The surface our binder covers has two parts: a patch of strands bearing tyrosines, asparagines and a leucine, and a neighbouring loop rich in lysine. It belongs to a single-stranded DNA-binding protein from Rountreeviridae, and the binder is an antibody Fv. Every structure and outcome here is computed rather than measured, with each design judged at its predicted interface.

Here is the target: MALQFNTIGFINFNKDYNKVLKSGAITVSFTSSTKNKDGEYETQYFNGLIPAKLAQHVKPFLNKELVKISGIASQAQKGYINFTILEVQQYKKETKSDVTDNDLPF

And here is our starting design: VH: EVQLQQSGAELVKPGSSVKISCKTSGDTDTDYDINWVKQSHGKSLEWIGNIFTDTGDTRYNQKFKGKATLTVDKSSSTAYIQLNSLTSEDSAVYYCARQEFDEGRFIYTGMQYWGQGTTLTVSS VL: DIVMTQSPASLSASVGDTVTITCRASEFIKAELTWYQQKQGGSPQLLVYAKDSRADAVPSRFSGSGSGTQFSLKINRLQPEDFGTYYCQHGFFSNSAFGGGTKLEIK

A model of the two together, with the target as the first chain:
Amino acid sequence: MALQFNTIGFINFNKDYNKVLKSGAITVSFTSSTKNKDGEYETQYFNGLIPAKLAQHVKPFLNKELVKISGIASQAQKGYINFTILEVQQYKKETKSDVTDNDLPF
Amino acid sequence: EVQLQQSGAELVKPGSSVKISCKTSGDTDTDYDINWVKQSHGKSLEWIGNIFTDTGDTRYNQKFKGKATLTVDKSSSTAYIQLNSLTSEDSAVYYCARQEFDEGRFIYTGMQYWGQGTTLTVSS
Amino acid sequence: DIVMTQSPASLSASVGDTVTITCRASEFIKAELTWYQQKQGGSPQLLVYAKDSRADAVPSRFSGSGSGTQFSLKINRLQPEDFGTYYCQHGFFSNSAFGGGTKLEIK
Repeated sequence: MALQFNTIGFINFNKDYNKVLKSGAITVSFTSSTKNKDGEYETQYFNGLIPAKLAQHVKPFLNKELVKISGIASQAQKGYINFTILEVQQYKKETKSDVTDNDLPF
Repeated sequence: EVQLQQSGAELVKPGSSVKISCKTSGDTDTDYDINWVKQSHGKSLEWIGNIFTDTGDTRYNQKFKGKATLTVDKSSSTAYIQLNSLTSEDSAVYYCARQEFDEGRFIYTGMQYWGQGTTLTVSS
Repeated sequence: DIVMTQSPASLSASVGDTVTITCRASEFIKAELTWYQQKQGGSPQLLVYAKDSRADAVPSRFSGSGSGTQFSLKINRLQPEDFGTYYCQHGFFSNSAFGGGTKLEIK
């Protein structure tokens, strides 16, 4: 059984940081925020992979409002942690973004 | 292994144009980005733009829009920068550099492979 | 736009010394911080990417560190081949900026 994760955050694709792989999988940046003892949110940034079969399903959520993100974590080279995203769901009914689907290279 | 060979030094007059080439040898089976970087004498590095060799997609530093045009010829594995309307401020060494994507970490590395540089002198 | 400020602008040191070069960003940045070395007469060469990941074949005496707005390159036990100019770079492509460089000279 793989190590599982879930969070609420933004999931973003930016061609300056992310890439469409030959397999059709895409890399993304996603966030997770925690509340510190002073009541302030601290945002962490992670790199993730969306498998090729899910890329089109996830596309409408990229660069939009908050979403629910879940998947598995695994150990990579030199102890880095890889995140494979297996599910993205709307967190709120209505999301808006200045980025259009026409800006995505897939 | 991977090597980038640039065309030779250029001495040109103000107002003219020049085209500098960057030929990649070695591993050309993968898709990669070719960056162009300017270094004026005694100054730091400036990123001009890049071209993704698979699609021909380009990005430009705002400062160099209209000055530089990036192209690639996939059949010869050669990238080009054309510099237009040259002035003395364009005199510099121009580098091409290949940037890799680390698929094991889902991040770009830095510019791993560099050409030898092409000196451009714009003189009246 | 993010401005990268390197310090010192120049540094004299002896073979065997340990030196630290600093790069400061004008605002918080992610870990996309890269270090290059340029020897006199040569092209830049990649030393460190992602703030602390050494590129292939780079000696372990080079180490990068930092977070937020302040980043450092440390060089232990300087060798004759280490003299030259060092540049940091924030980000990639359109979201990138180089520092002004640090010239490392033999004392």

H: and L: mark the binder's heavy and light chains, and residues without a prefix are the target's. Numbering runs sequentially along each chain, following no antibody scheme. Each round mutates the best design so far, which we call the parent.

We begin with H:Asp57→Glu, L:Lys30→Arg and L:Phe92→Pro. This variant is predicted to bind more strongly, and it becomes the parent. In CDR-H2, H:Glu57 forms a salt bridge with Lys15, which the shorter aspartate presumably struggles to reach. In CDR-L1, L:Arg30 rests against Tyr45 just as the lysine does, while in CDR-L3 the proline gives up a contact with Tyr17. The bridge is an appealing explanation, but the mutations arrive together, so none can take the credit.

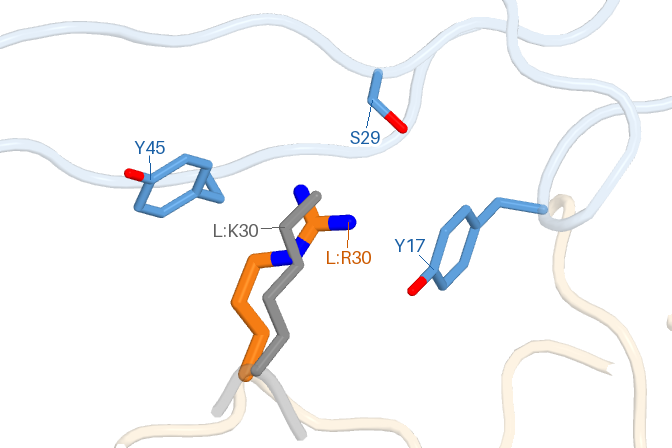
L:Lys30→Arg, with the old side chain gray, the new one orange, and target residues Tyr17, Ser29 and Tyr45 blue. Dashes in these pictures mark polar contacts in a single prediction; the text goes by what most predictions agree on, which may be fewer bonds.

Round two brings H:Phe101→Asp, L:Asp52→Trp and L:Pro92→Leu. Affinity is estimated to be far lower than the parent's. In the parent, H:Phe101 of CDR-H3 lies against Lys19, Leu21 and Thr27, and L:Asp52 of CDR-L2 hydrogen-bonds to Tyr80. The variant cannot be placed reliably on the target, so we can only suspect that a carboxylate is a poor substitute for a greasy ring.

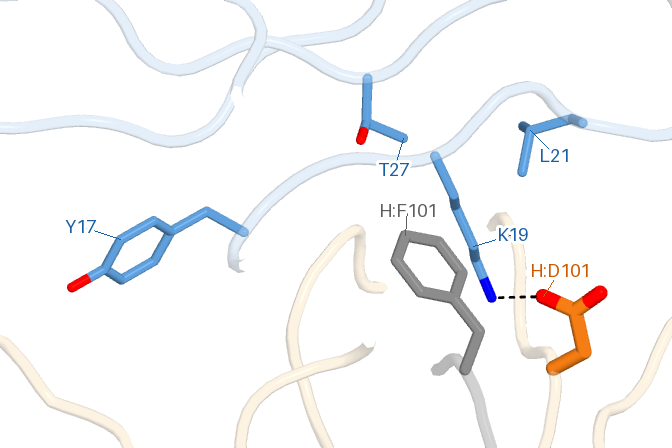
H:Phe101→Asp beside Tyr17, Lys19, Leu21 and Thr27.

Next come L:Arg30→Ile and L:Pro92→Ile, and predicted engagement of the target is reduced. L:Ile30 still meets Tyr45, and L:Ile92 only grazes Asp16 and Tyr17, where the proline has no steady contact. A long, positive side chain may suit the Tyr45 ring better, but the contacts themselves don't explain the decline.

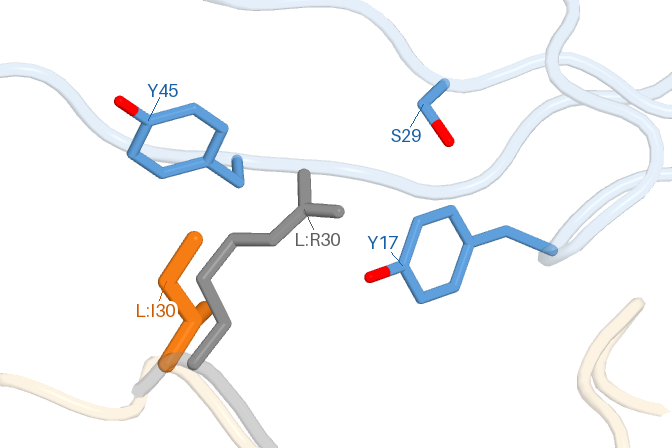
L:Arg30→Ile with Tyr17, Ser29 and Tyr45.

Round four combines H:Phe52→Ile, H:Phe101→Leu and H:Phe106→Arg. Next to the parent, this variant is expected to bind far worse, and no trustworthy complex emerges. The parent's H:Phe52 merely brushes Lys15, but H:Phe106, in CDR-H3, spreads across Thr27, Asn47, Gly48, Leu49 and Asn82. Putting a charge on that patch could be costly, and so could removing the ring of H:Phe101.

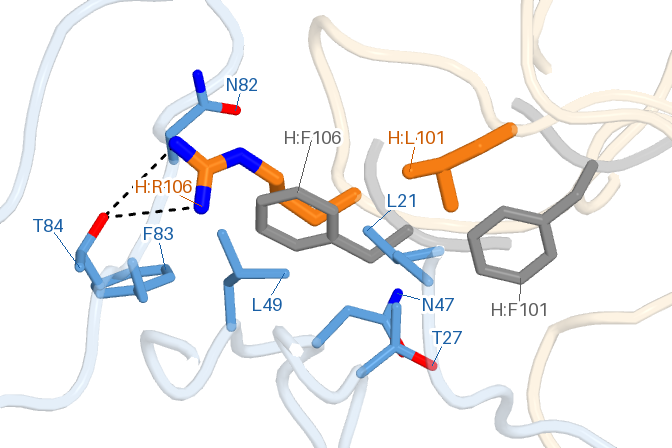
H:Phe106→Arg and H:Phe101→Leu near Leu21, Thr27, Asn47, Leu49 and Asn82.

With H:Arg59→Gln, H:Arg105→Leu and L:Ser94→Asn, the design is predicted to perform far worse than the parent. The parent holds Asp16 from both chains, through a salt bridge from H:Arg59 and a hydrogen bond from L:Ser94, while H:Arg105 leans on Tyr80. Again we have no dependable structure, though a neutral glutamine could not keep that salt bridge.

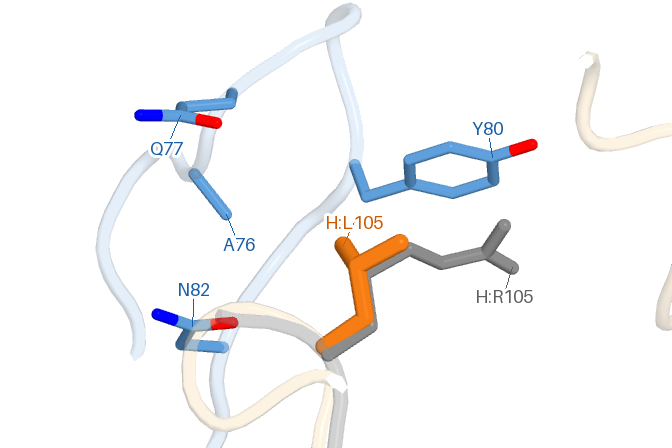
H:Arg105→Leu with Ala76, Gln77, Tyr80 and Asn82.

Round six is a single mutation in CDR-H1, H:Asp29→Phe. Modelled recognition of the target is about the same, so we keep the parent. The aspartate only skims Lys22, and the phenylalanine finds no lasting partner. Elsewhere, H:Asp31 gains a salt bridge to Lys22 and L:Asp52 loses its bond to Tyr80, changes that may offset each other.

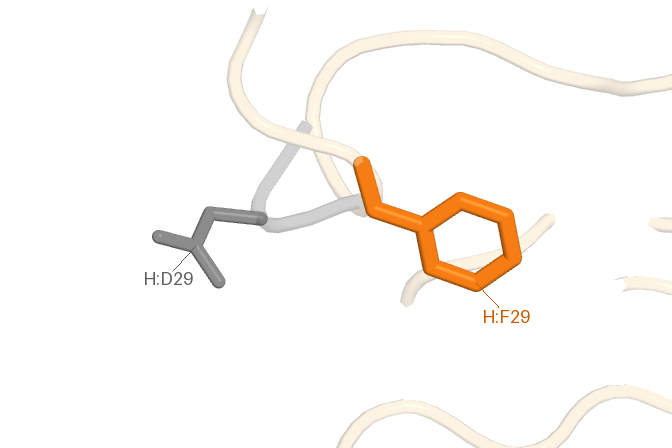
H:Asp29→Phe, with no target residue close enough to draw.

Now take H:Asp29→Met, H:Phe106→Tyr and L:Arg54→Leu. This variant is predicted to bind about as strongly as the parent, which stays. H:Tyr106 covers the same residues as the phenylalanine, suggesting that the strand patch tolerates an added hydroxyl. The other sites are peripheral: H:Met29 makes no steady contact, and either side chain at L:54 hardly reaches Lys78.

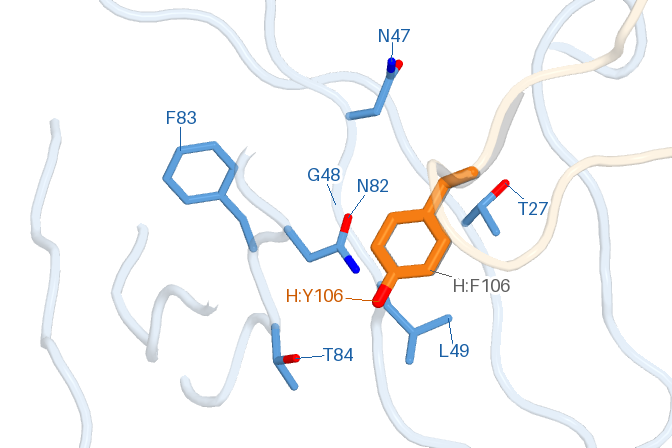
H:Phe106→Tyr against Thr27, Asn47, Gly48, Leu49 and Asn82.

For H:Phe52→Ser, H:Gly104→Phe and L:Asp52→Ile, estimated affinity is close to the parent's, and none is carried forward. H:Phe104 keeps the glycine's backbone hydrogen bond to Asn82 and adds packing against Gln77, so there seems to be room for a side chain here. Neither H:Ser52 nor L:Ile52 holds the target, and the hydrogen bond to Tyr80 goes. Gains and losses may be cancelling.

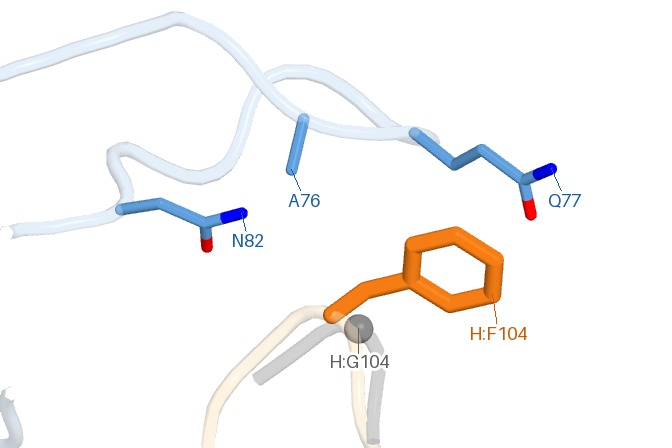
H:Gly104→Phe beside Ala76, Gln77 and Asn82.

Round nine takes H:Phe101→Leu on its own, and computed engagement drops sharply. Where the ring spans Lys19, Leu21 and Thr27, leucine reaches only Leu21. The damage spreads, too: H:Glu103 leaves Leu21, H:Phe106 leaves Thr27, and H:Arg59 loses its bridge to Asp16. Here we can blame a single mutation. Being hydrophobic is apparently not enough, and the broad, flat ring may help seat its neighbours.

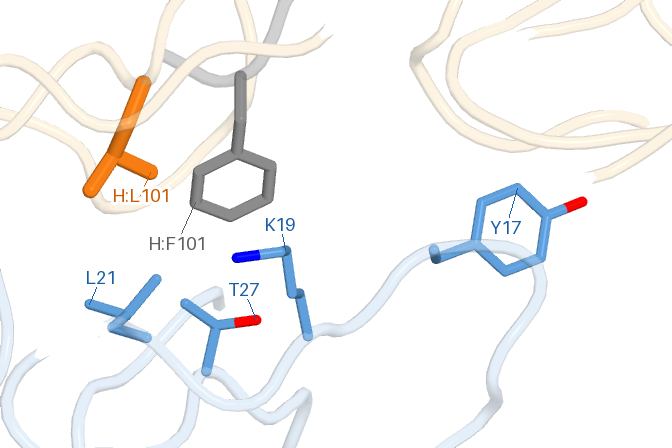
H:Phe101→Leu among Tyr17, Lys19, Leu21 and Thr27.

Then comes L:Ser94→Glu, in CDR-L3. It is expected to bind about equally well, and the parent stands. The serine's hydrogen bond to Asp16 gives way to a glancing contact. That bond looks dispensable, perhaps because H:Arg59 also holds Asp16.

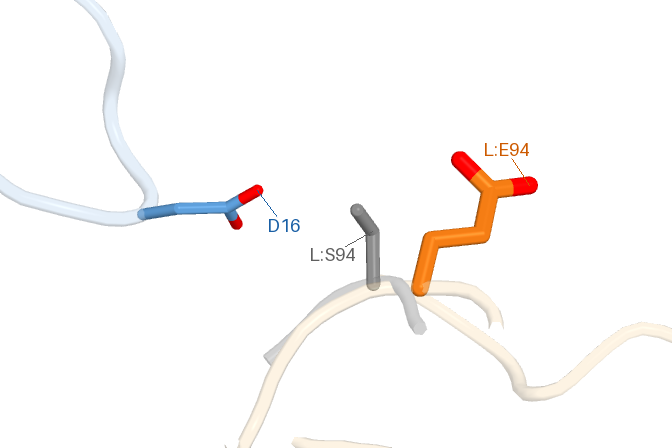
L:Ser94→Glu next to Asp16.

Round eleven brings H:Gly104→Pro, H:Arg105→Ala and L:Phe93→Gly, a form predicted to perform worse than the parent. Proline keeps the backbone bond to Asn82, and alanine still touches Tyr80, though with much less side chain to offer. Without its ring, L:93 scarcely meets Asp16, and L:Asp52 also lets go of Tyr80. Thinner packing is a plausible cause, but we cannot assign it to one site.

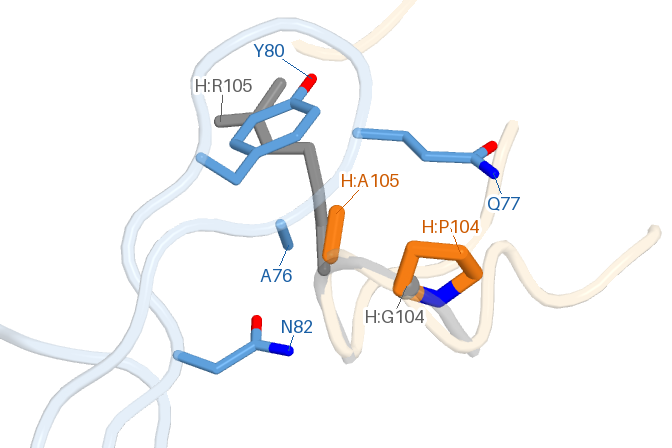
H:Arg105→Ala and H:Gly104→Pro with Ala76, Gln77, Tyr80 and Asn82.

Round twelve is H:Phe106→Leu alone. This variant is predicted to bind more strongly, and it becomes the parent. Leucine gives up Asn82 but stays on Thr27, Asn47, Gly48 and Leu49, while H:Asp29 gains a salt bridge to Lys22. Perhaps a smaller hydrophobic group lets the binder settle more comfortably. Notice that the same substitution has opposite predicted effects at H:101 and H:106, within one loop.

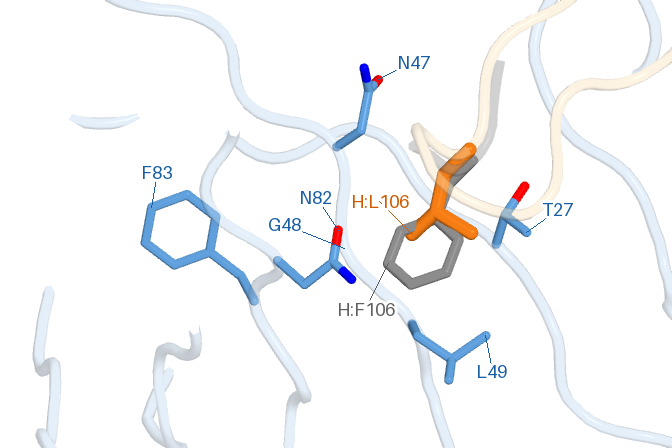
H:Phe106→Leu against Thr27, Asn47, Gly48, Leu49 and Asn82.

Staying in CDR-H3, we have H:Asp102→Ser and H:Arg105→Ile. Affinity is estimated to be lower than the new parent's. In that parent, H:Arg105 both lies against Tyr80 and hydrogen-bonds to it. Isoleucine, whose side chain cannot make that bond, meets Gln77 instead, while H:102 trades a faint touch on Gln77 for one on Leu21. The binder shifts, parting H:Arg59 from Asp16 and H:Phe101 from Thr27, which may account for the loss.

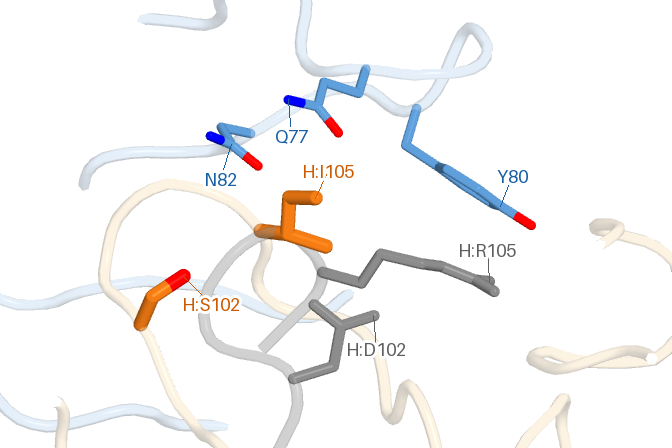
H:Arg105→Ile and H:Asp102→Ser near Gln77, Tyr80 and Asn82.

With H:Phe101→His and H:Arg105→Tyr, predicted engagement is greatly reduced. The histidine makes no steady contact, and the binder moves so that H:Tyr105, away from Tyr80, takes over Lys19 and Leu21. The H:Arg59 bridge to Asp16 breaks as well. A smaller, more polar ring seems unable to stand in for H:Phe101, although the tyrosine may share the blame.

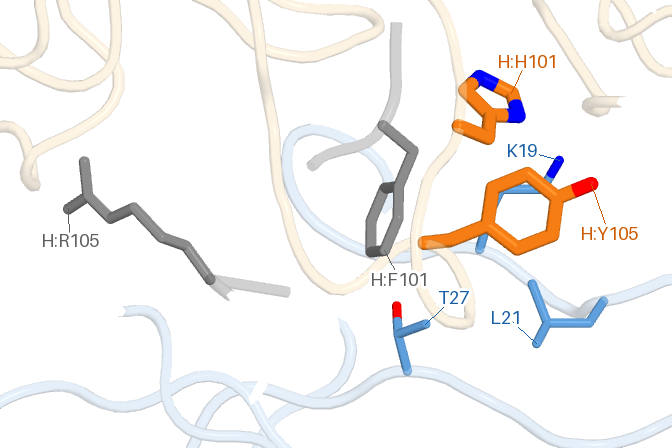
H:Arg105→Tyr and H:Phe101→His near Lys19, Leu21 and Thr27, with the old binder laid onto the new pose.

Round fifteen pairs H:Glu103→Gln with H:Tyr108→Thr, and modelled recognition is far poorer. Glutamine keeps the glutamate's contact with Leu21, but the short threonine loses the tyrosine's hold on Asp16 and Tyr17. New hydrogen bonds appear elsewhere, yet the salt bridges to Asp16 and Lys22 disappear. The missing ring is the likelier culprit, though the lost charge is not tested separately.

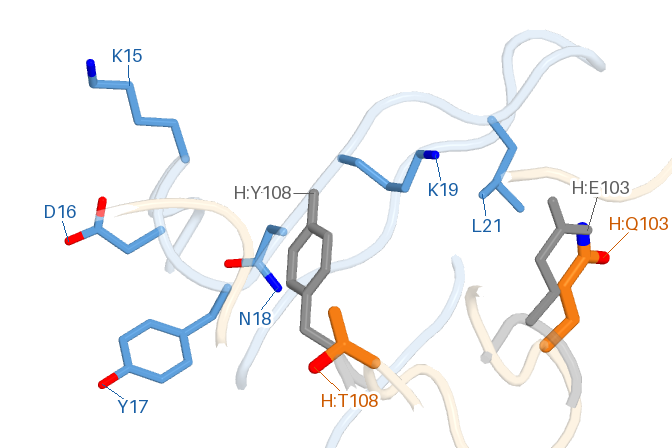
H:Tyr108→Thr and H:Glu103→Gln with Lys15, Asp16, Tyr17, Lys19 and Leu21.

Round sixteen brings H:Phe52→Tyr and H:Gly104→Ser. Next to the parent, this variant is expected to bind better, and both mutations are kept. The ring at H:52 moves from Lys15 to Lys19. H:Ser104 restores the backbone hydrogen bond to Asn82, which the glycine in this parent only brushes. H:Arg59 also gains a bond to the backbone of Lys15, while H:Asp29 loses its bridge to Lys22. Serine may steady the loop, being less flexible than glycine, but either mutation could be responsible.

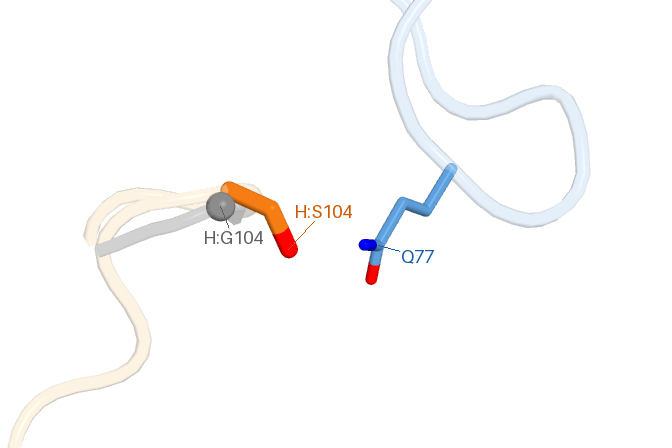
H:Gly104→Ser beside Gln77.

That gives us the best design overall: VH: EVQLQQSGAELVKPGSSVKISCKTSGDTDTDYDINWVKQSHGKSLEWIGNIYTDTGETRYNQKFKGKATLTVDKSSSTAYIQLNSLTSEDSAVYYCARQEFDESRLIYTGMQYWGQGTTLTVSS VL: DIVMTQSPASLSASVGDTVTITCRASEFIRAELTWYQQKQGGSPQLLVYAKDSRADAVPSRFSGSGSGTQFSLKINRLQPEDFGTYYCQHGPFSNSAFGGGTKLEIK

It carries H:Phe52→Tyr, H:Asp57→Glu, H:Gly104→Ser, H:Phe106→Leu, L:Lys30→Arg and L:Phe92→Pro. It is predicted to bind far better than the starting design, and its interface is modelled with confidence.

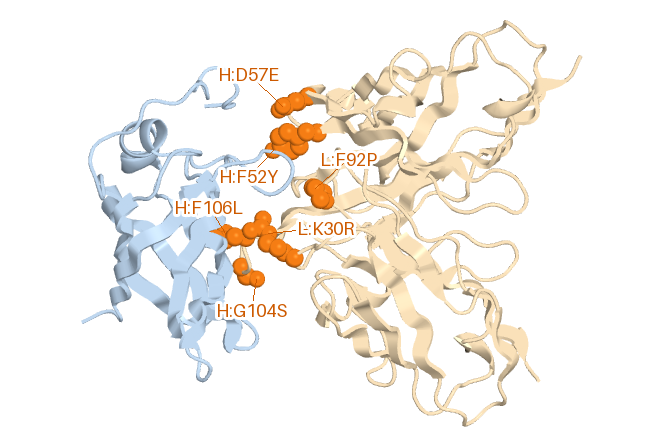
The whole final complex, with the target pale blue, the binder pale orange, and side chains that differ from the start as orange spheres.

So what does this target want from a binder? The predictions favor a hydrophobic centre supplied by CDR-H3: phenylalanine at H:101 against Lys19, Leu21 and Thr27, and leucine in preference to a ring at H:106 on the strands. With less certainty, because those mutations come in groups, they favor tyrosine at H:108 against Tyr17, arginine at H:105 on Tyr80, and serine at H:104 together with tyrosine at H:52.

Around that centre, they favor complementary charges, with H:Glu57 at Lys15, H:Arg59 at Asp16, and H:Asp31 at Lys19 and Lys22. The light chain supports these with L:Arg30 on Tyr45 and L:Phe93 on Asp16, while H:29 and L:94 appear forgiving. The predictions argue against combinations that put a charge at H:106, shrink H:108 or remove the interface arginines, and most clearly against replacing the phenylalanine at H:101, even with leucine.